Antibody variants against an actinomycete polyketide cyclase family protein

The target is a polyketide cyclase/dehydrase/lipid transport protein from Actinomycetes. Its site lies mostly on strands and mixes numerous arginines with acidic and aromatic side chains.

Target sequence: MRRHLEVCGPRDAADVWDRYVRPARWAEWSPQIRSVDYAEPELRERTGGVVHGPFGVRARFFVARVSPPQSWLWDVFVAGAAVELSHRVEPVAEGTRTTLTIRGPGPLVLPYVPLARLALRRLVSD

Starting antibody Fv: VH: QVQLVQSGAEVKKPGASVKVSCKASGYTPDINIIHWVRQAPGQGLEWMGYIIIELNLAKYNEKFRGKATMTSDTSASTAYMELSSLRSDDTAVYYCAREGDKTDAFAYWGQGTTVTVSS VL: DIVMTQSPSTLSASVGDRVTITCKASQDIDKFLAWYQQKPGKAPKLLISDASRLQSGVPSRFSGSGSGTEFTLTISSLQPDDFATYFCQQYDEGPLTFGQGTKLEIK

The predicted pose of the binder on its target:
């Protein structure tokens, strides 16, 4: 199953990119993330980590690609499956357009869509 | 030199299973991602998925979910792929491949393992 | 899934010819495209990554171009060693997908 989200907001594209590539900051804007275990201050290709969510949920992840300052791709491993997340950041006249493509099993993707949309709205907000 | 060495050819009957191995050797990074690619006789290439050897975590092409099971042995730097409930249309060459050091393209390939399913 | 379509499926050419093989993606894949050469009984060999980056040890007569949805592989002066099957492959989004192949044959 594949879902595509687009969210626009006033935050500067460089600031949005900074929020993406610093995993320690993900909990500040992503409501489904309490904390992140990651060894480096910024995302680097071919690295892994752990996101900790509510109710003791933990998911391992793998950073497949980082194309500064515009896109990155990662796989999150949960419930015996991988969910692929592809992020793009585009500067626009009034702030930033973000897109997110989510691909994986329907039972994992569909419940995540509303949480992802909320996270993206917070990501691009002042 | 990075080198991927696969297990030898297999001949199986329908309904059986087979386990193919791929050993990574030479200069390798801390994290080794091994992709599996199949090629049926006279056909093109199909990506089956990947496994992260050190984490024993697999991502499957959904076409092969349930048919293929990918596992690893970190201490042996070896990836495995098991094919279950074999049918004649599972007859193919199965390659393992690794991304290049500075590219996501497959710079390193195993020699291939021919699996033949016949009665 | 991203469909990769190669043309032509078969190409006949002579030594010394300039050859162009085309690959089209069903969606924008940026530059995340590779070209492979495969000879009978052998594993594929990476020629070009990121649409245009020539791999070490690959002759300079091979070149790649394109971005987005349309890509080309060019062999500027065909040599006897170049008769093989060529595949494009996208790695922008999973599942990773290959073109159906182009068989390059002696005319």
């Amino acid at each position: 199953m594949r879902r595509h989200l687009e969210v626009c907001g006033p935050r500067d594209a460089a600031d949005v990119w900074d929020r993406y590539v610093r995993p320690a900051r993900w909990a500040e804007w992503s409501p489904q993330i309490r904390s992140v275990d990651y060894a480096e201050p910024e995302l680097r290709e071919r690295t892994g980590g752990v996101v900790h969510g509510p109710f003791g949920v933990r998911a391992r992840f793998f950073v497949a690609r980082v194309s500064p300052p515009q896109s990155w791709l990662w796989d999150v491993f949960v419930a015996g499956a991988a969910v692929e997340l592809s992020h793009r950041v585009e500067p626009v006249a009034e702030g930033t357009r973000t897109t997110l493509t989510i691909r994986g099993p329907g039972p994992l993707v569909l419940p995540y869509v509303p949480l992802a949309r909320l996270a993206l709205r917070r990501l691009v907000s002042d | 030199q990075v080198q991927l060495v696969q297990s030898g050819a297999e001949v199986k009957k329908p309904g059986a299973s087979v386990k193919v191995s791929c050993k990574a050797s030479g200069y390798t990074p801390d994290i080794n991602i091994i992709h599996w690619v199949r090629q049926a006789p006279g056909q093109g290439l199909e990506w089956m998925g990947y496994i992260i050897i050190e984490l024993n975590l697999a991502k499957y092409n959904e076409k092969f979910r349930g048919k293929a099971t990918m596992t690893s042995d970190t201490s042996a730097s070896t990836a495995y792929m098991e094919l279950s409930s074999l049918r004649s249309d599972d007859t193919a060459v199965y390659y393992c491949a690794r991304e290049g050091d500075k590219t996501d393209a497959f710079a390193y390939w195993g020699q291939g393992t021919t699996v033949t399913v016949s009665s | 899934d991203i469909v990769m379509t190669q043309s032509p499926s078969t190409l006949s050419a002579s030594v010394g010819d300039r050859v162009t093989i085309t690959c089209k993606a069903s969606q924008d894949i940026d530059k995340f495209l590779a070209w492979y050469q495969q000879k009978p009984g052998k594993a594929p060999k990476l020629l070009i990554s990121d649409a245009s980056r020539l791999q070490s040890g690959v002759p300079s007569r091979f070149s790649g171009s394109g971005s987005g949805t349309e890509f080309t592989l060019t062999i500027s002066s065909l040599q006897p060693d170049d008769f093989a099957t060529y595949f494009c492959q996208q790695y922008d989004e999973g599942p990773l997908t290959f073109g159906q192949g182009t068989k390059l044959e002696i005319k």

All structures and binding outcomes here are computed predictions, not laboratory measurements. Numbering is sequential along each chain. Antibody residues are marked heavy or light, and unmarked residues are the target's. Each mutant is built on, and compared with, the best design so far.

What do light E93S and G94Y do in CDR-L3? They are predicted to impair binding severely and are dropped. In the starting design, light Glu93 forms salt bridges with Arg2 and Arg103, while the light Gly94 backbone hydrogen-bonds to Glu84 and Arg103. The mutant cannot be placed reliably, so lost charge pairing and crowding are only possible causes.

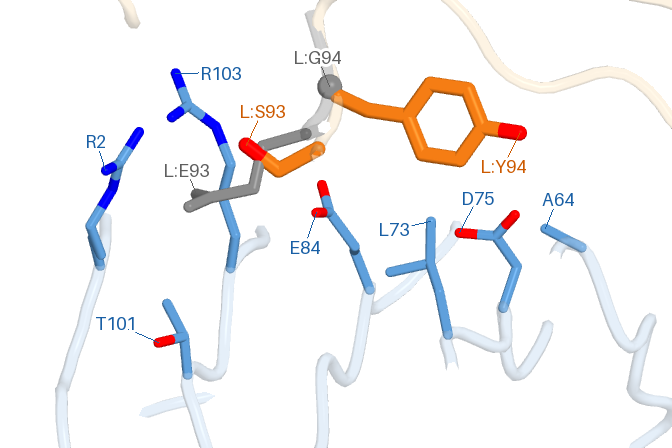
Light E93S and G94Y near Arg2, Glu84 and Arg103, with old side chains gray, new ones orange and target residues blue. Each close-up shows one of several predicted models, with close polar atoms joined by dashes; a bond that most other predictions lack is treated as absent in the text.

How do light F32D and E93D fare? This mutant is predicted to bind far worse and is discarded. Light Asp93 keeps the salt bridges, but light Asp32 gives up the phenylalanine's packing against Arg65, and heavy Tyr50 and Ile52 lose touch with Phe77. Lost packing may be responsible, though neither edit is tested alone.

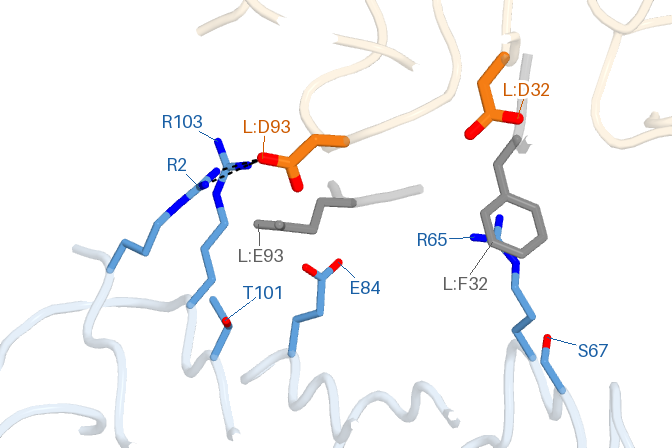
Light F32D and E93D with Arg2, Arg65 and Arg103.

What follows from heavy T103V with light F32L? The pair is predicted to be neutral and is not kept. Light Leu32 still rests against Arg65. Heavy position 103 loses its backbone hydrogen bond to Arg46, and some polar contacts with Arg65 disappear, perhaps offset by gains such as a salt bridge from light Asp92 to Arg88.

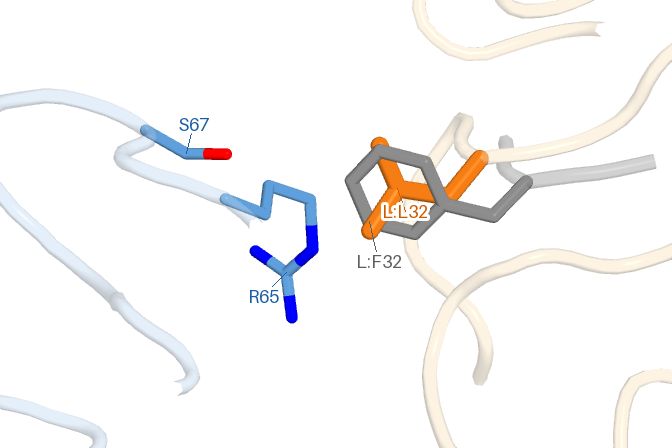
Light F32L beside Arg65 and Ser67.

How do heavy I31N and N32L in CDR-H1 compare? They are predicted to improve binding, and both carry forward. Heavy Ile31 only grazes the target, whereas asparagine hydrogen-bonds to the Arg46 backbone and lies against Phe62. Light Asp92 also gains a salt bridge to Arg88. Heavy position 32 makes no consistent contact before or after, although an indirect contribution is possible.

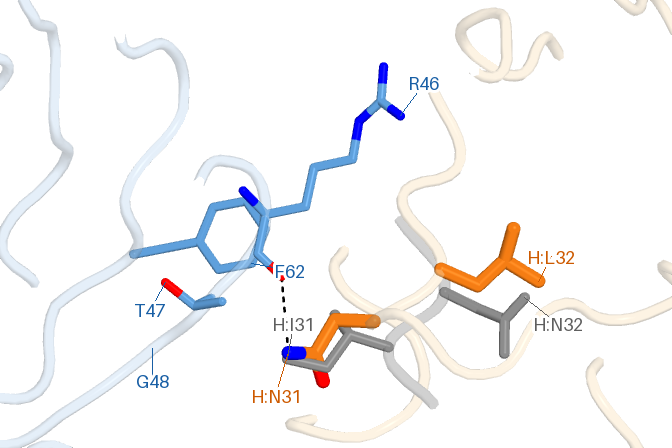
Heavy I31N and N32L with Arg46, Thr47 and Phe62.

What happens with light Y91W and G94L? They are predicted to destabilize the complex greatly, so neither stays. The original residues use their backbones to bond with the target, light Tyr91 to Arg65 and light Gly94 to Glu84 and Arg103. Larger side chains may disturb this close approach, but the mutant's modelled position is too uncertain to tell.

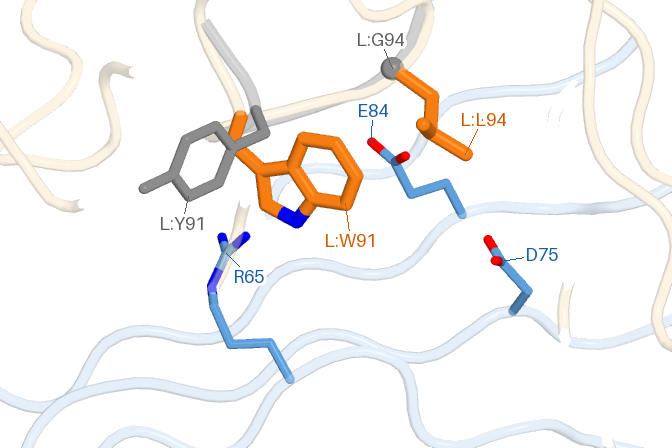
Light Y91W and G94L laid onto the earlier design's pose, near Arg65, Asp75 and Glu84.

What about heavy L57Y and A58M in CDR-H2? The mutant is far inferior by the score and is set aside. Heavy Leu57 sits against Arg60 and Phe77, while heavy Ala58 just brushes Phe77. The added bulk may fit poorly, but no dependable arrangement of the complex emerges to show how.

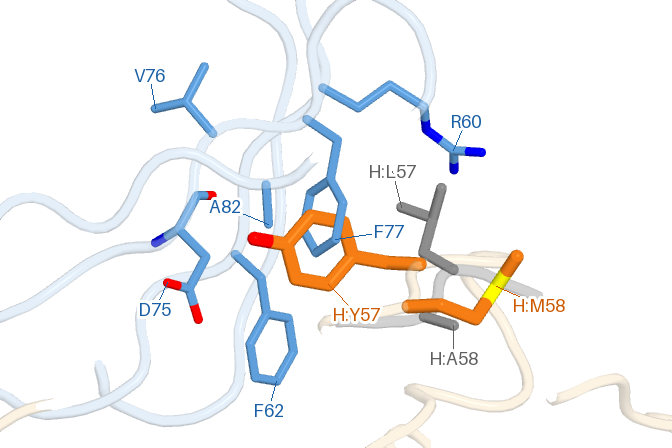
Heavy L57Y and A58M overlaid on the earlier design's pose, with Arg60 and Phe77.

What does heavy D104H do in CDR-H3? It is predicted to be beneficial and joins the best design so far. The aspartate forms salt bridges with Arg46 and Arg65 but lies close to the negative Glu45. Histidine instead hydrogen-bonds to Glu45 and leans on Arg65. Replacing repulsion with a hydrogen bond apparently outweighs the lost salt bridges.

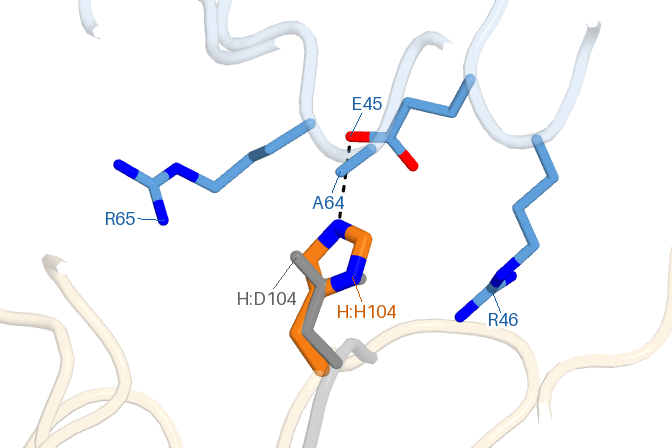
Heavy D104H among Glu45, Arg46 and Arg65.

How does the design respond to heavy D30S and L55R? Predicted binding is about the same, and both edits are left behind. Heavy position 30 loses only a glancing contact with Arg46. Heavy Leu55 skims Arg60 and Phe62, while arginine reaches Gly48 but brings positive charge near Arg60. Added contact and repulsion may cancel.

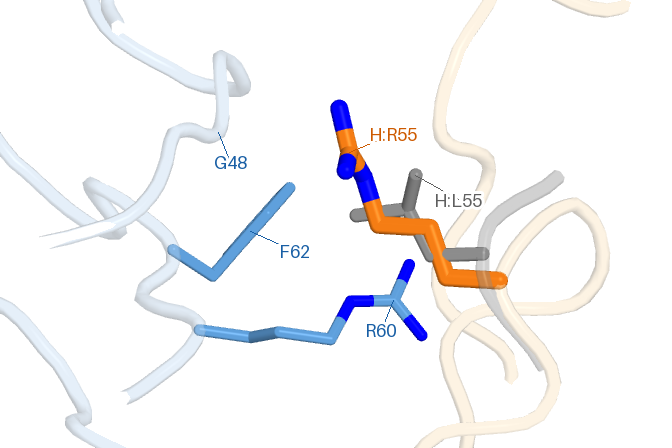
Heavy L55R with Gly48, Arg60 and Phe62.

What is the effect of heavy N31L and I33P? Together they are predicted to stabilize the complex, and both are kept. Heavy Leu31 replaces the asparagine's hydrogen bond with a backbone-to-backbone bond to Arg46, and touches Thr47 as well as Phe62. Heavy Pro33 preserves the isoleucine's contact with Phe62. Nearby, heavy Asp30 pairs with Arg44, and heavy Asp30 and Leu32 settle against Arg46. Proline's rigidity and leucine's packing may jointly seat the loop more closely.

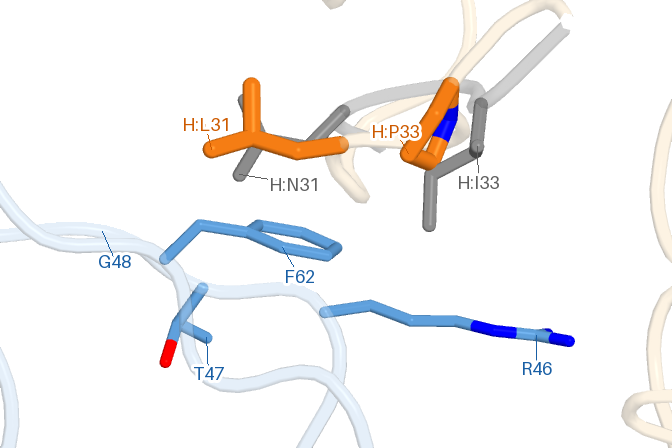
Heavy N31L and I33P with Arg46, Thr47 and Phe62.

What does light Y91L do alone? It is predicted to be neutral, so tyrosine stays. The hydrogen bond to Arg65 comes from the backbone and survives the edit, suggesting that the aromatic ring is dispensable.

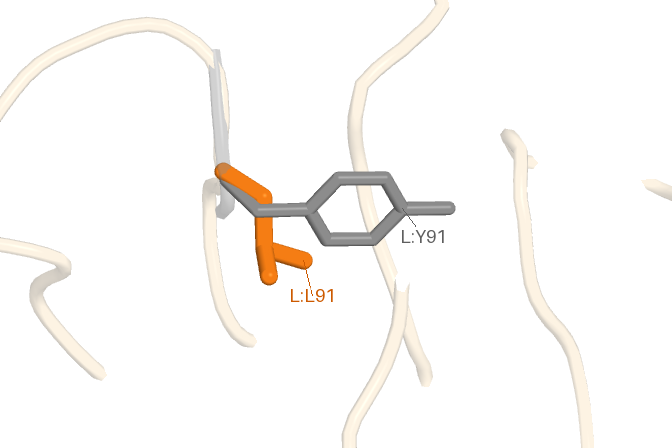
Light Y91L, with no target residue close enough to be drawn.

Where do light F32H and D92F leave the design? It is about level by the score, and neither is adopted. Light His32 keeps the packing against Arg65 and adds hydrogen bonds to Arg65 and Ser67. Light Phe92 retains its backbone bond but trades salt bridges with Arg65 and Arg88 for packing against them and Ser71. Light Tyr91 loses its bond to Arg65, and light Glu93 its bridge to Arg103, so gains and losses seem to balance.

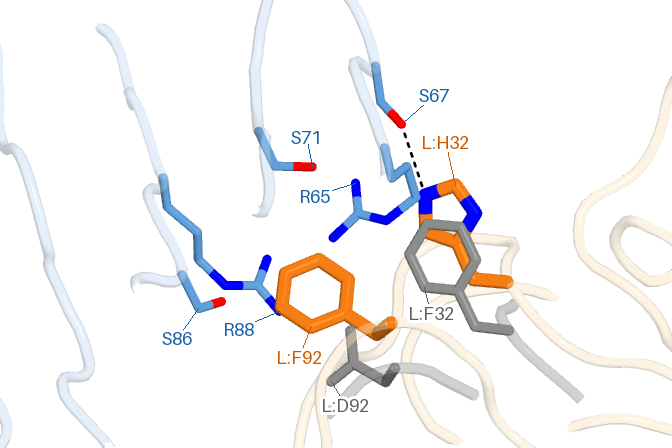
Light F32H and D92F near Arg65, Ser67, Ser71 and Arg88.

How do heavy L55I and light G94F perform? The mutant is predicted to bind worse and is dropped. Heavy Ile55 contacts Arg60 as leucine does. Light Phe94 gains packing against Leu73 and Glu84 but loses glycine's backbone bond to Glu84. Salt bridges also vanish from light Asp1 to Arg103 and from light Asp92 to Arg65 and Arg88, suggesting that the ring displaces its surroundings.

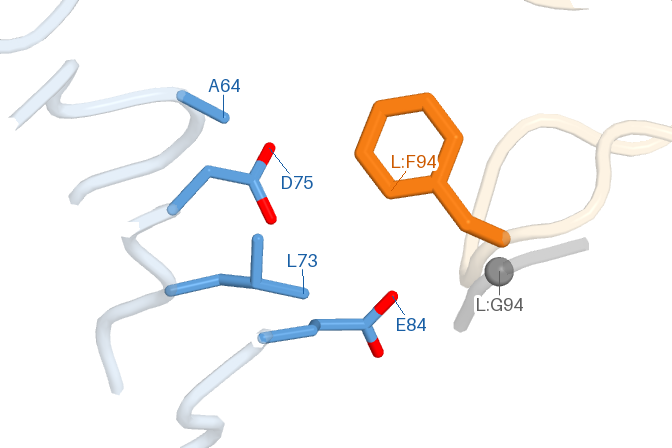
Light G94F with Leu73, Asp75 and Glu84.

What comes of heavy D30G with light F32Y? Predicted binding hardly changes, and the pair is not retained. Heavy Gly30 loses the salt bridge to Arg44 and most contact with Arg46. Light Tyr32 stays against Arg65 and adds a hydrogen bond to Ser67. These effects may cancel, or each may be small.

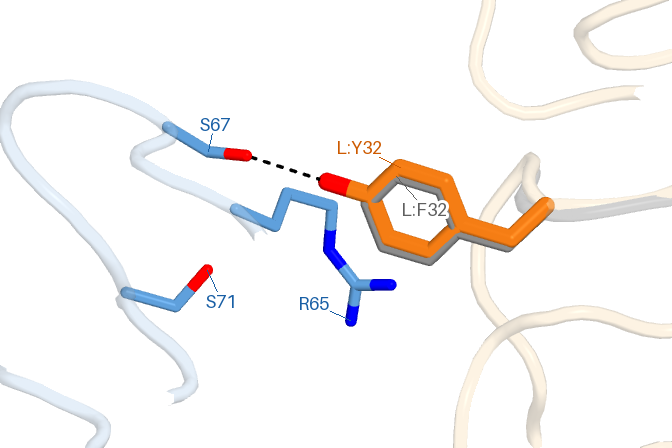
Light F32Y beside Arg65, Ser67 and Ser71.

How does heavy D30N fare? It is predicted to be neutral, so aspartate remains. Asparagine still lies against Arg46 and swaps the Arg44 salt bridge for a hydrogen bond, implying that charge is unnecessary here.

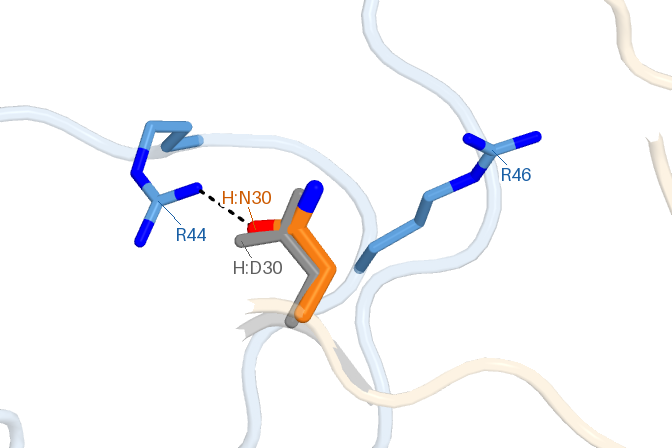
Heavy D30N with Arg44 and Arg46.

What do heavy L57Y and G100Q bring? They are predicted to be deleterious and are discarded. Heavy Tyr57 keeps the contacts with Arg60 and Phe77, heavy Gln100 keeps the backbone bond to Arg46, and neighbouring CDR-H3 residues even gain packing. The contacts do not explain the decline.

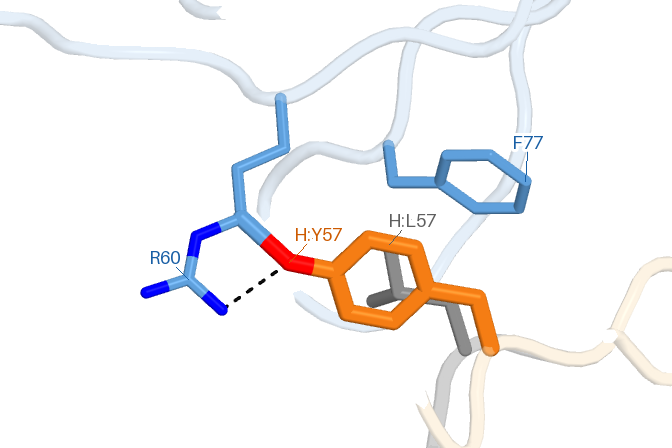
Heavy L57Y beside Arg60 and Phe77.

The best design overall carries heavy I31L, N32L, I33P and D104H, with the light chain unchanged. It is predicted to bind far better than the start, and its interface is modelled with confidence.

Final antibody Fv: VH: QVQLVQSGAEVKKPGASVKVSCKASGYTPDLLPIHWVRQAPGQGLEWMGYIIIELNLAKYNEKFRGKATMTSDTSASTAYMELSSLRSDDTAVYYCAREGDKTHAFAYWGQGTTVTVSS VL: DIVMTQSPSTLSASVGDRVTITCKASQDIDKFLAWYQQKPGKAPKLLISDASRLQSGVPSRFSGSGSGTEFTLTISSLQPDDFATYFCQQYDEGPLTFGQGTKLEIK

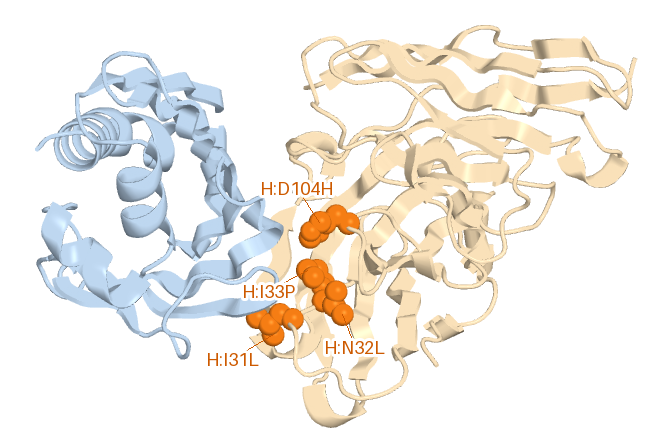
The whole final complex, with the target pale blue, the antibody pale orange and side chains that differ from the start as orange spheres.

Against this target, the predictions favor leucines at heavy 31 and 32 with proline at heavy 33, a combination that covers Arg46, Thr47 and Phe62. CDR-H3 holds Arg46 through heavy Glu99 and backbone hydrogen bonds, while heavy 104, beside Glu45, does better as histidine than as aspartate. Heavy Tyr50 and Leu57 cover Phe77, heavy Lys59 pairs with Asp75 and Glu84, and acidic light Asp92 and Glu93 meet target arginines. Heavy 30 and light 91 allow some variation, as does light 32 among side chains that still pack against Arg65.

The predictions argue against bulky replacements for light Gly94, tyrosine at heavy 57 and aspartate at light 32, although each of these is seen only alongside another edit.